Target: ferric uptake regulation protein from Bacteroidales.

Target sequence: MNDEKRKSDAEERLRQYLSQHRLRCTPERLMILGKVVALKGSFSPAQLLDALVGDGFRLSHGTVYNNLKLFDAAGVVRRRRSEDGVEIYECASREDEHLTLVCSRCGRSREIRDAELFRLLKLRRYPSFVMAGFDLYIHGLCSRCRGGGRIRK

Starting minibinder: SSRFASVTRGEYDALLASSEVLSVERDGNFARIILRHDGRVLRVLVFFNPDDPDKVTLYISDYRPPSQ

Structure prediction before any mutation:
């Protein structure tokens, strides 16, 4: 995935989360997100703060940490620990985390973001295994087919 | 492509003067501007440095209208 698509995907995920939680997608938040995407690879909160201060931003460590927690909750970044035990972040790849709703009647599907579910899944640890991502499928009825009246139990 | 740029206030003013400004949303020292420049529609995120009025940080990308 190229940088332009990565930036677009990250911003779309953030917008969906903020809208769902009735939060504003402010220019400040978008600029912080832009810096997160520009850092490429893994970074610490201190590295993000240093990059923002280098651009002239007047941000506290607390503000940076709160935005990273928000981005993690929105599925825009992935939080983990380095081999040295330091808390680090990286942009979540949209290619690695998918939830698809599938209508069992018509076969139509829609990809959605469920940031809380994705966050919970990323916290899971399995013996001798490093999670790189997941594909989830939820089967049910879309609104068109639900109104069609063929319900079987 | 999307890119950060540090410019002077004069360079920022010149960018606006040479562009068709389509919308502005300002929030404190930050702003979001949609503008047409050289036939391209751009989104310009702006930070006005409160400690140095001559320093402006831009984050410029191609404008992508909301899917709705």
């Amino acid at each position: 995935m190229n940088d332009e698509k990565r930036k677009s995907d990250a911003e779309e995920r953030l917008r969906q989360y903020l809208s769902q939680h009735r939060l504003r997608c402010t220019p400040e938040r978008l600029m912080i997100l832009g810096k997160v995407v520009a850092l490429k690879g893994s970074f610490s909160p201190a590295q993000l703060l240093d990059a923002l201060v280098g651009d002239g931003f007047r941000l506290s460590h607390g503000t940076v940490y709160n935005n990273l927690k928000l981005f993690d909750a929105a599925g825009v970044v992935r939080r983990r620990r380095s081999e040295d035990g330091v808390e680090i972040y990286e942009c979540a790849s949209r290619e690695d985390e998918h939830l698809t709703l599938v209508c069992s009647r018509c076969g139509r599907s829609r990809e959605i973001r469920d940031a809380e579910l994705f966050r919970l899944l990323k916290l899971r640890r399995y013996p001798s295994f490093v999670m790189a991502g997941f594909d989830l499928y939820i089967h049910g009825l879309c609104s068109r087919c639900r109104g069609g009246g063929r319900i079987r139990k | 492509s999307s890119r950060f740029a540090s410019v002077t206030r004069g360079e920022y003013d010149a960018l606006l003067a040479s562009s068709e400004v389509l919308s502005v949303e300002r929030d404190g020292n930050f702003a979001r501007i949609i503008l047409r420049h050289d036939g391209r529609v751009l989104r310009v995120l702006v930070f006005f440095n409160p400690d140095d009025p001559d320093k402006v940080t831009l984050y410029i990308s191609d404008y992508r209208p909301p899917s709705q």

The structures and binding effects described here come from computation rather than measurement, so treat them as plausible estimates.

## Mutant 1: E25R

What happens when E25R reverses a charge on the binder's second strand?

Prediction: Predicted binding is essentially unchanged, and the starting design remains the running best. Glu25 forms a salt bridge with target Arg24, whereas Arg25 finds no lasting partner, and binder Asp27 loses touch with target Pro27. The contacts do not explain why these losses are tolerated.

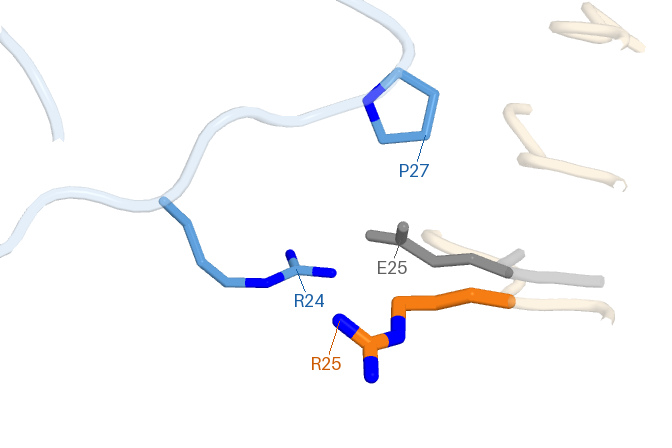
E25R near target Arg24 and Pro27, with the old side chain in gray, the new one in orange and target residues in blue. In every panel, a dashed line is a polar contact in that particular model; a bond that most other predictions lack is treated as absent in the text.

## Mutant 2: Y59L

How does Y59L, exchanging an aromatic side chain for an aliphatic one on the fifth strand, affect the binder?

Prediction: Predicted affinity holds about level, and the substitution is not kept. Tyr59 lies against Gly34 in a target helix, while leucine meets nearby Met31. One nonpolar contact may stand in for the other, although binder Pro50 and Asp51 also stop resting against target Arg58.

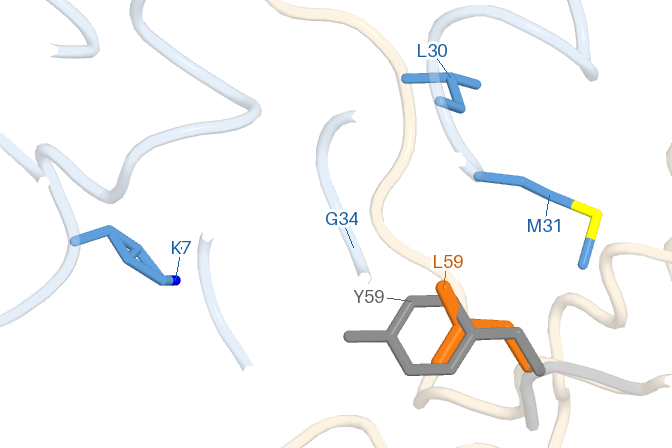
Y59L with target Lys7, Leu30, Met31 and Gly34.

## Mutant 3: R3Y

What follows from R3Y on the binder's first strand?

Prediction: Predicted affinity rises, and R3Y enters the running best. Neither arginine nor tyrosine makes steady contact with the target, and binder Pro50 loses its contact with target Arg58, so the interface offers no clear reason for the gain.

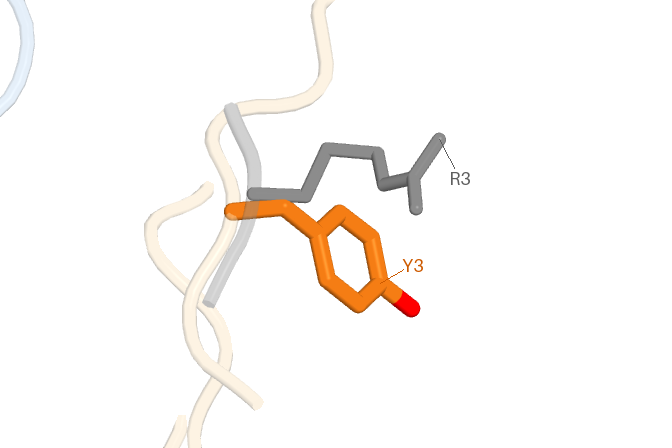
R3Y, with no target residue close enough to draw.

## Mutant 4: N49F

What does N49F do by placing an aromatic ring in a binder loop?

Prediction: The mutant ranks far lower and is discarded. Asn49 hydrogen-bonds to the backbone of target Gly56, but with phenylalanine the binder cannot be placed reliably. The ring cannot supply that bond and may be too bulky beside the target loop.

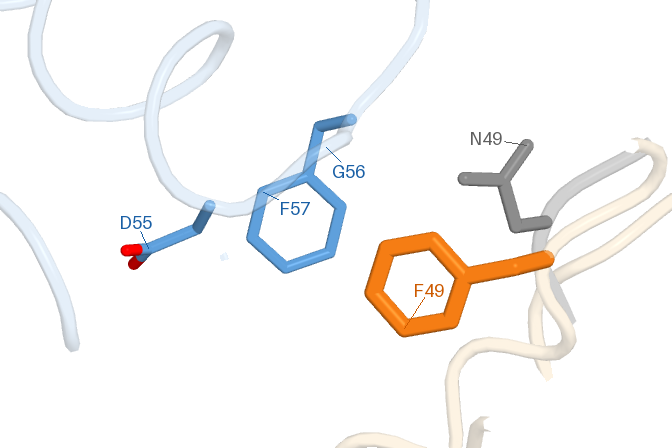
N49F beside target Asp55, Gly56 and Phe57.

## Mutant 5: R43L

R43L removes a positive charge from the binder's fourth strand. What is the effect?

Prediction: Predicted binding is sharply reduced, so Arg43 stays. Arginine forms a salt bridge with Glu11 in a target helix, and the leucine mutant has no dependable binding arrangement. That attraction presumably outweighs any repulsion from nearby target Arg15.

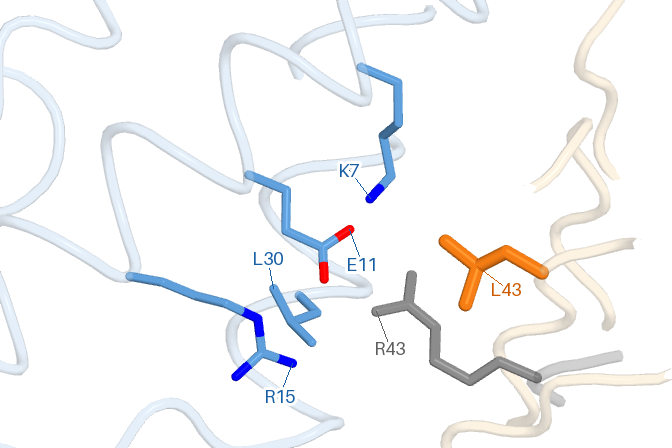
R43L with target Lys7, Glu11, Arg15 and Leu30.

## Mutant 6: F47N

How does the binder fare when F47N trades a fourth-strand ring for a small amide?

Prediction: The modelled interaction gets stronger, and F47N joins R3Y in the running best. Phe47 touches target Met31, Gly56 and Phe57. Asparagine retains Met31 and Phe57, while binder Pro50 regains target Arg58. A polar group may suit this spot beside the target loop's backbone, though the contacts alone do not settle it.

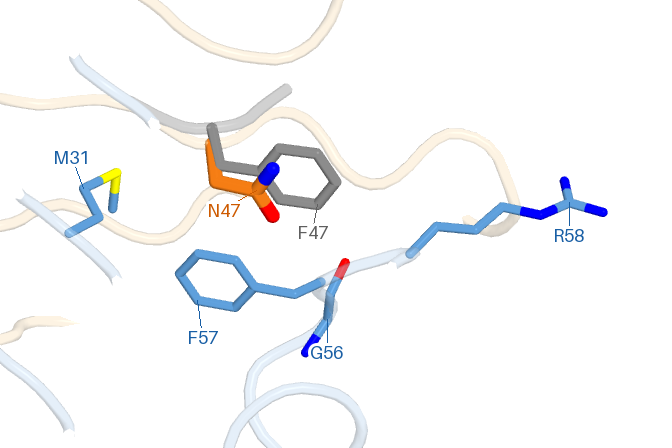
F47N with target Met31, Gly56, Phe57 and Arg58.

## Mutant 7: E25R

What does E25R do in a binder that now carries R3Y and F47N?

Prediction: Predicted affinity falls, and Glu25 is retained. Its salt bridge to target Arg24 disappears again, but now binder Asp27 also loses its bridge to Arg24, and binder Arg32 its hydrogen bond to the backbone of target Cys25. This wider disruption may explain why a previously neutral substitution carries a cost here.

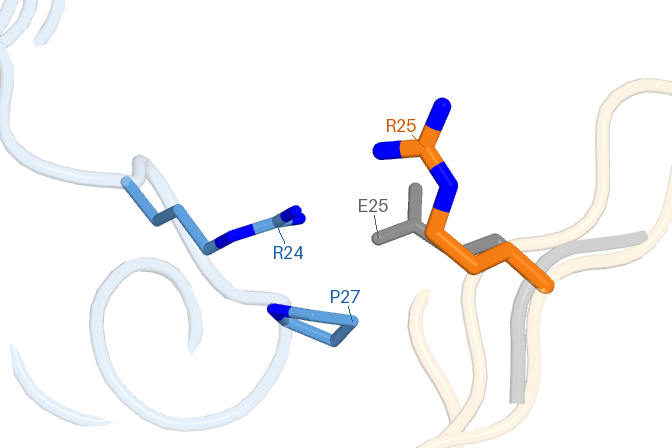
E25R near target Arg24 and Pro27.

## Mutant 8: D51N

D51N neutralizes a binder loop residue while preserving its size. What results?

Prediction: Predicted affinity is much lower, and the substitution is dropped. Asp51 forms a salt bridge with target Arg58, and with asparagine the binder's placement becomes uncertain. Because the side chains are so similar in shape, the negative charge is probably what matters.

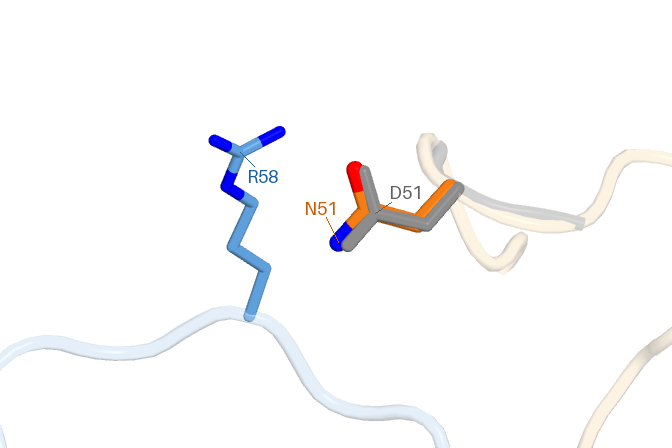
D51N laid onto the earlier design's pose, beside target Arg58.

## Mutant 9: N49Q

What if N49Q lengthens the binder's loop amide by a carbon?

Prediction: This mutant ranks lower, leaving Asn49 in place. In the running best, asparagine only grazes target Gly56. Glutamine presses against it more fully, but binder Pro50 separates from target Arg58, suggesting that the extra length shifts the loop.

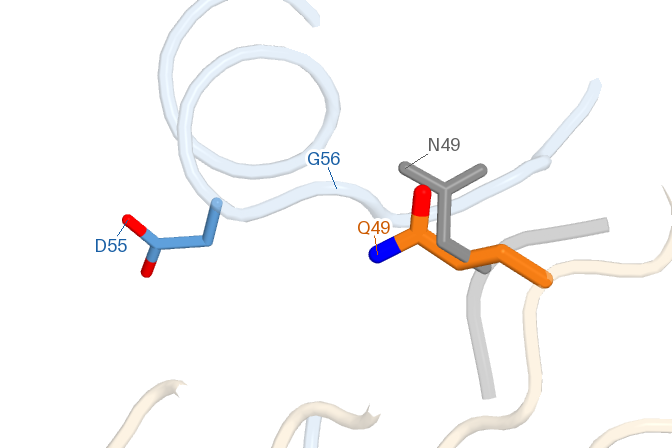
N49Q beside target Asp55 and Gly56.

## Mutant 10: Y59G

What happens when Y59G removes this binder side chain altogether?

Prediction: The modelled interaction gets far weaker, so Tyr59 stays. Tyrosine now covers target Met31 and Gly34, whereas glycine yields no trustworthy complex. Since leucine is tolerated in mutant 2, the position probably needs nonpolar bulk more than a ring. Glycine may also loosen the strand.

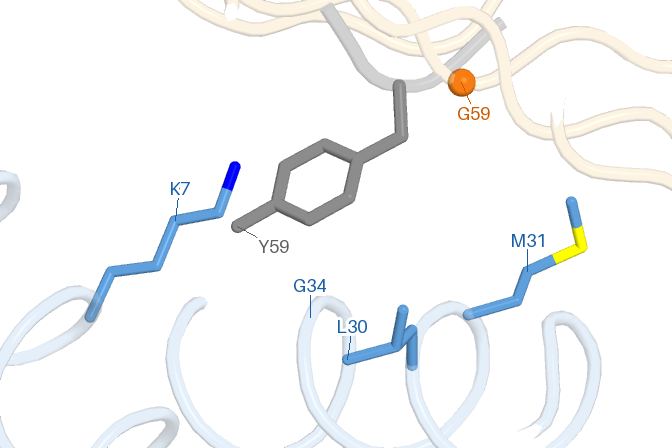
Y59G with target Lys7, Leu30, Met31 and Gly34.

## Mutant 11: N47I

How does the binder respond to N47I, which introduces a branched hydrophobic side chain?

Prediction: Predicted affinity falls steeply, and the running best keeps Asn47. Asparagine sits against target Met31 and Phe57, but the isoleucine mutant lacks a convincing fit. Isoleucine has no polar group and branches close to the backbone, either of which might be unsuitable here.

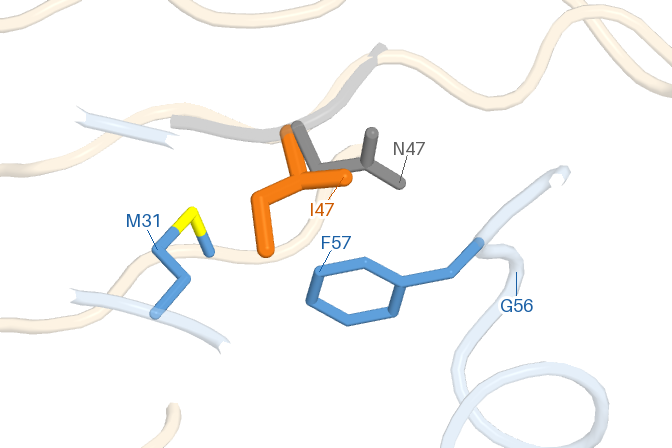
N47I laid onto the earlier design's pose, with target Met31, Gly56 and Phe57.

## Mutant 12: N49L

What comes of N49L, a polar-to-nonpolar substitution in the binder loop?

Prediction: Predicted binding is reduced, and leucine is not adopted. Like glutamine, it turns a glancing contact with target Gly56 into a closer one while binder Pro50 loses target Arg58. Phenylalanine, glutamine and leucine are all larger than asparagine, which points to limited room.

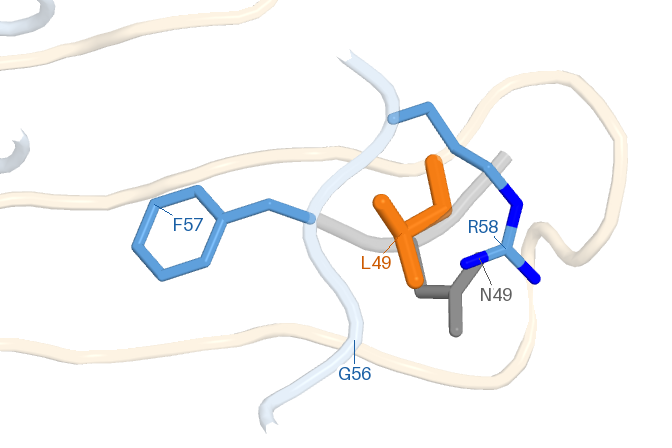
N49L beside target Gly56, Phe57 and Arg58.

## Mutant 13: D52M

Further along that binder loop, what is the effect of D52M?

Prediction: Predicted binding is improved, and D52M is carried forward with R3Y and F47N. Asp52 has no consistent target partner, whereas methionine reaches target Gly56. Its flexible, nonpolar chain may settle well against glycine's exposed backbone, though removing the charge could also contribute.

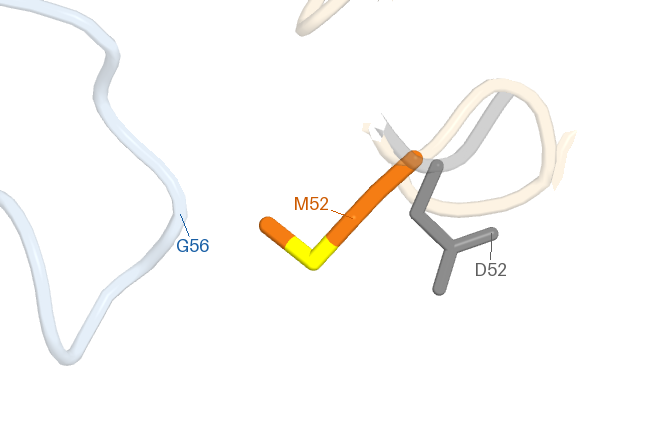
D52M beside target Gly56.

## Mutant 14: N47Y

N47Y gives the binder's fourth strand a ring tipped with a hydroxyl. How does it compare?

Prediction: Predicted affinity is higher, and Tyr47 replaces Asn47 in the running best. Tyrosine keeps target Met31 and Phe57, adds Gly56 and hydrogen-bonds to the backbone of Arg58. Binder Phe4 also gains contact with target Phe57. Tyrosine seems to combine phenylalanine's coverage with a polar group that the target loop can use.

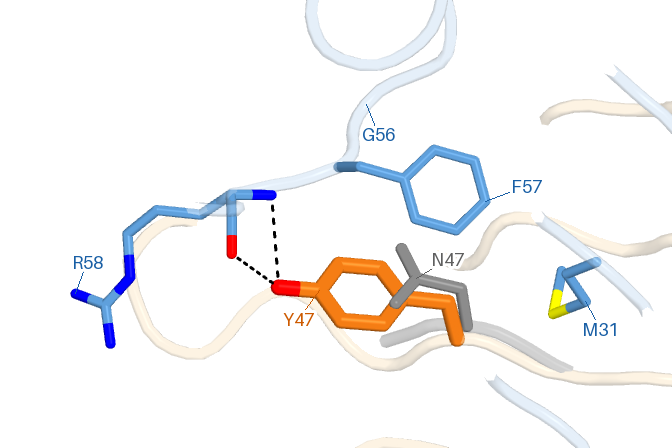
N47Y with target Met31, Gly56, Phe57 and Arg58.

## Mutant 15: S2K

What does S2K do by adding a positive charge near the binder's amino terminus?

Prediction: The mutant ranks about the same, and Ser2 remains. A backbone hydrogen bond with target Glu4 gives way to a salt bridge between lysine and target Glu11, apparently an even exchange.

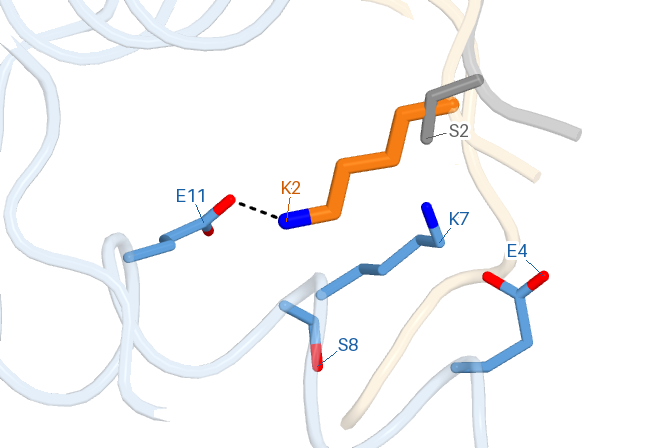
S2K with target Glu4, Lys7, Ser8 and Glu11.

## Mutant 16: Y47L

How does Y47L, putting an aliphatic side chain at this binder position, turn out?

Prediction: The modelled interaction gets weaker, so Tyr47 is kept. Leucine still touches target Met31, Gly56 and Phe57 but cannot make the hydrogen bond to Arg58. Binder Phe4, Glu25 and Phe30 also lose target Phe57, Arg24 and Leu59, respectively. New contacts from binder Lys55 to target Gly54 and binder Thr57 to target Asp55 appear not to compensate.

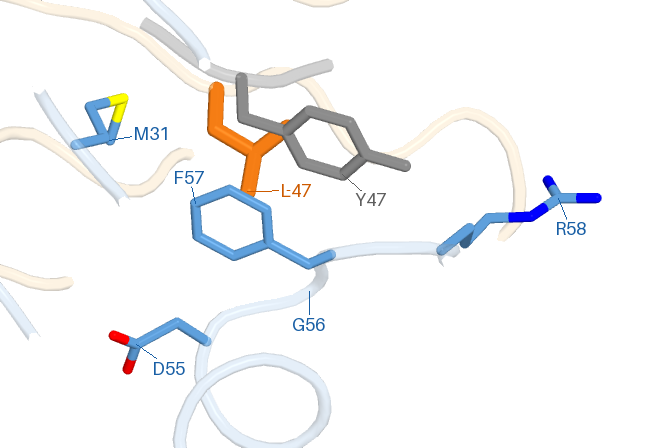
Y47L with target Met31, Asp55, Gly56, Phe57 and Arg58.

## Mutant 17: L58M

What follows from the conservative substitution L58M on the binder's fifth strand?

Prediction: Predicted affinity is about the same, and the running best stands. Both side chains merely brush target Met31, so the exchange probably alters little at the interface.

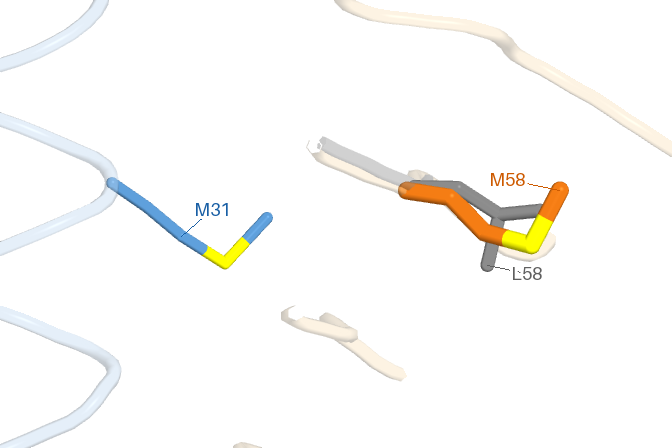
L58M beside target Met31.

## What the target favors

The best design overall carries R3Y, F47Y (by way of asparagine) and D52M. Its predicted affinity is far higher than the starting design's, and its interface is modelled with confidence.

Final minibinder: SSYFASVTRGEYDALLASSEVLSVERDGNFARIILRHDGRVLRVLVYFNPDMPDKVTLYISDYRPPSQ

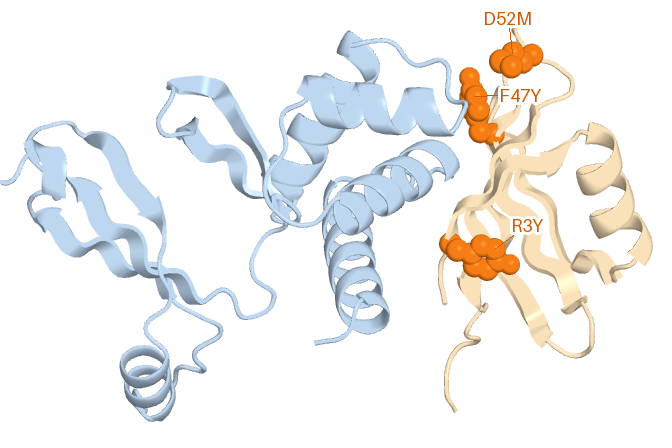
The final complex, with the target in pale blue, the binder in pale orange and side chains that differ from the start as orange spheres.

The predictions favor a nonpolar center, with binder Phe4, Phe30, Leu45, Tyr47 and Tyr59 gathered around the target helix at Met31 and the neighboring loop at Phe57. Position 47 does best with tyrosine, which offers both a broad ring and a hydrogen bond to the target backbone. Position 59 accepts tyrosine or leucine.

Around this center, they favor complementary charges: binder Arg43 for target Glu11, binder Asp51 for target Arg58 and, less decisively, binder Glu25 alongside Asp27 for target Arg24. Beside target Gly56, the compact Asn49 is preferred. Binder Tyr3 and Met52 also improve predicted binding, although neither holds a steady target contact in the final complex.

The predictions argue against removing the charge at binder position 43 or 51, reversing it at 25, enlarging residue 49, placing isoleucine or leucine at 47, or reducing 59 to glycine.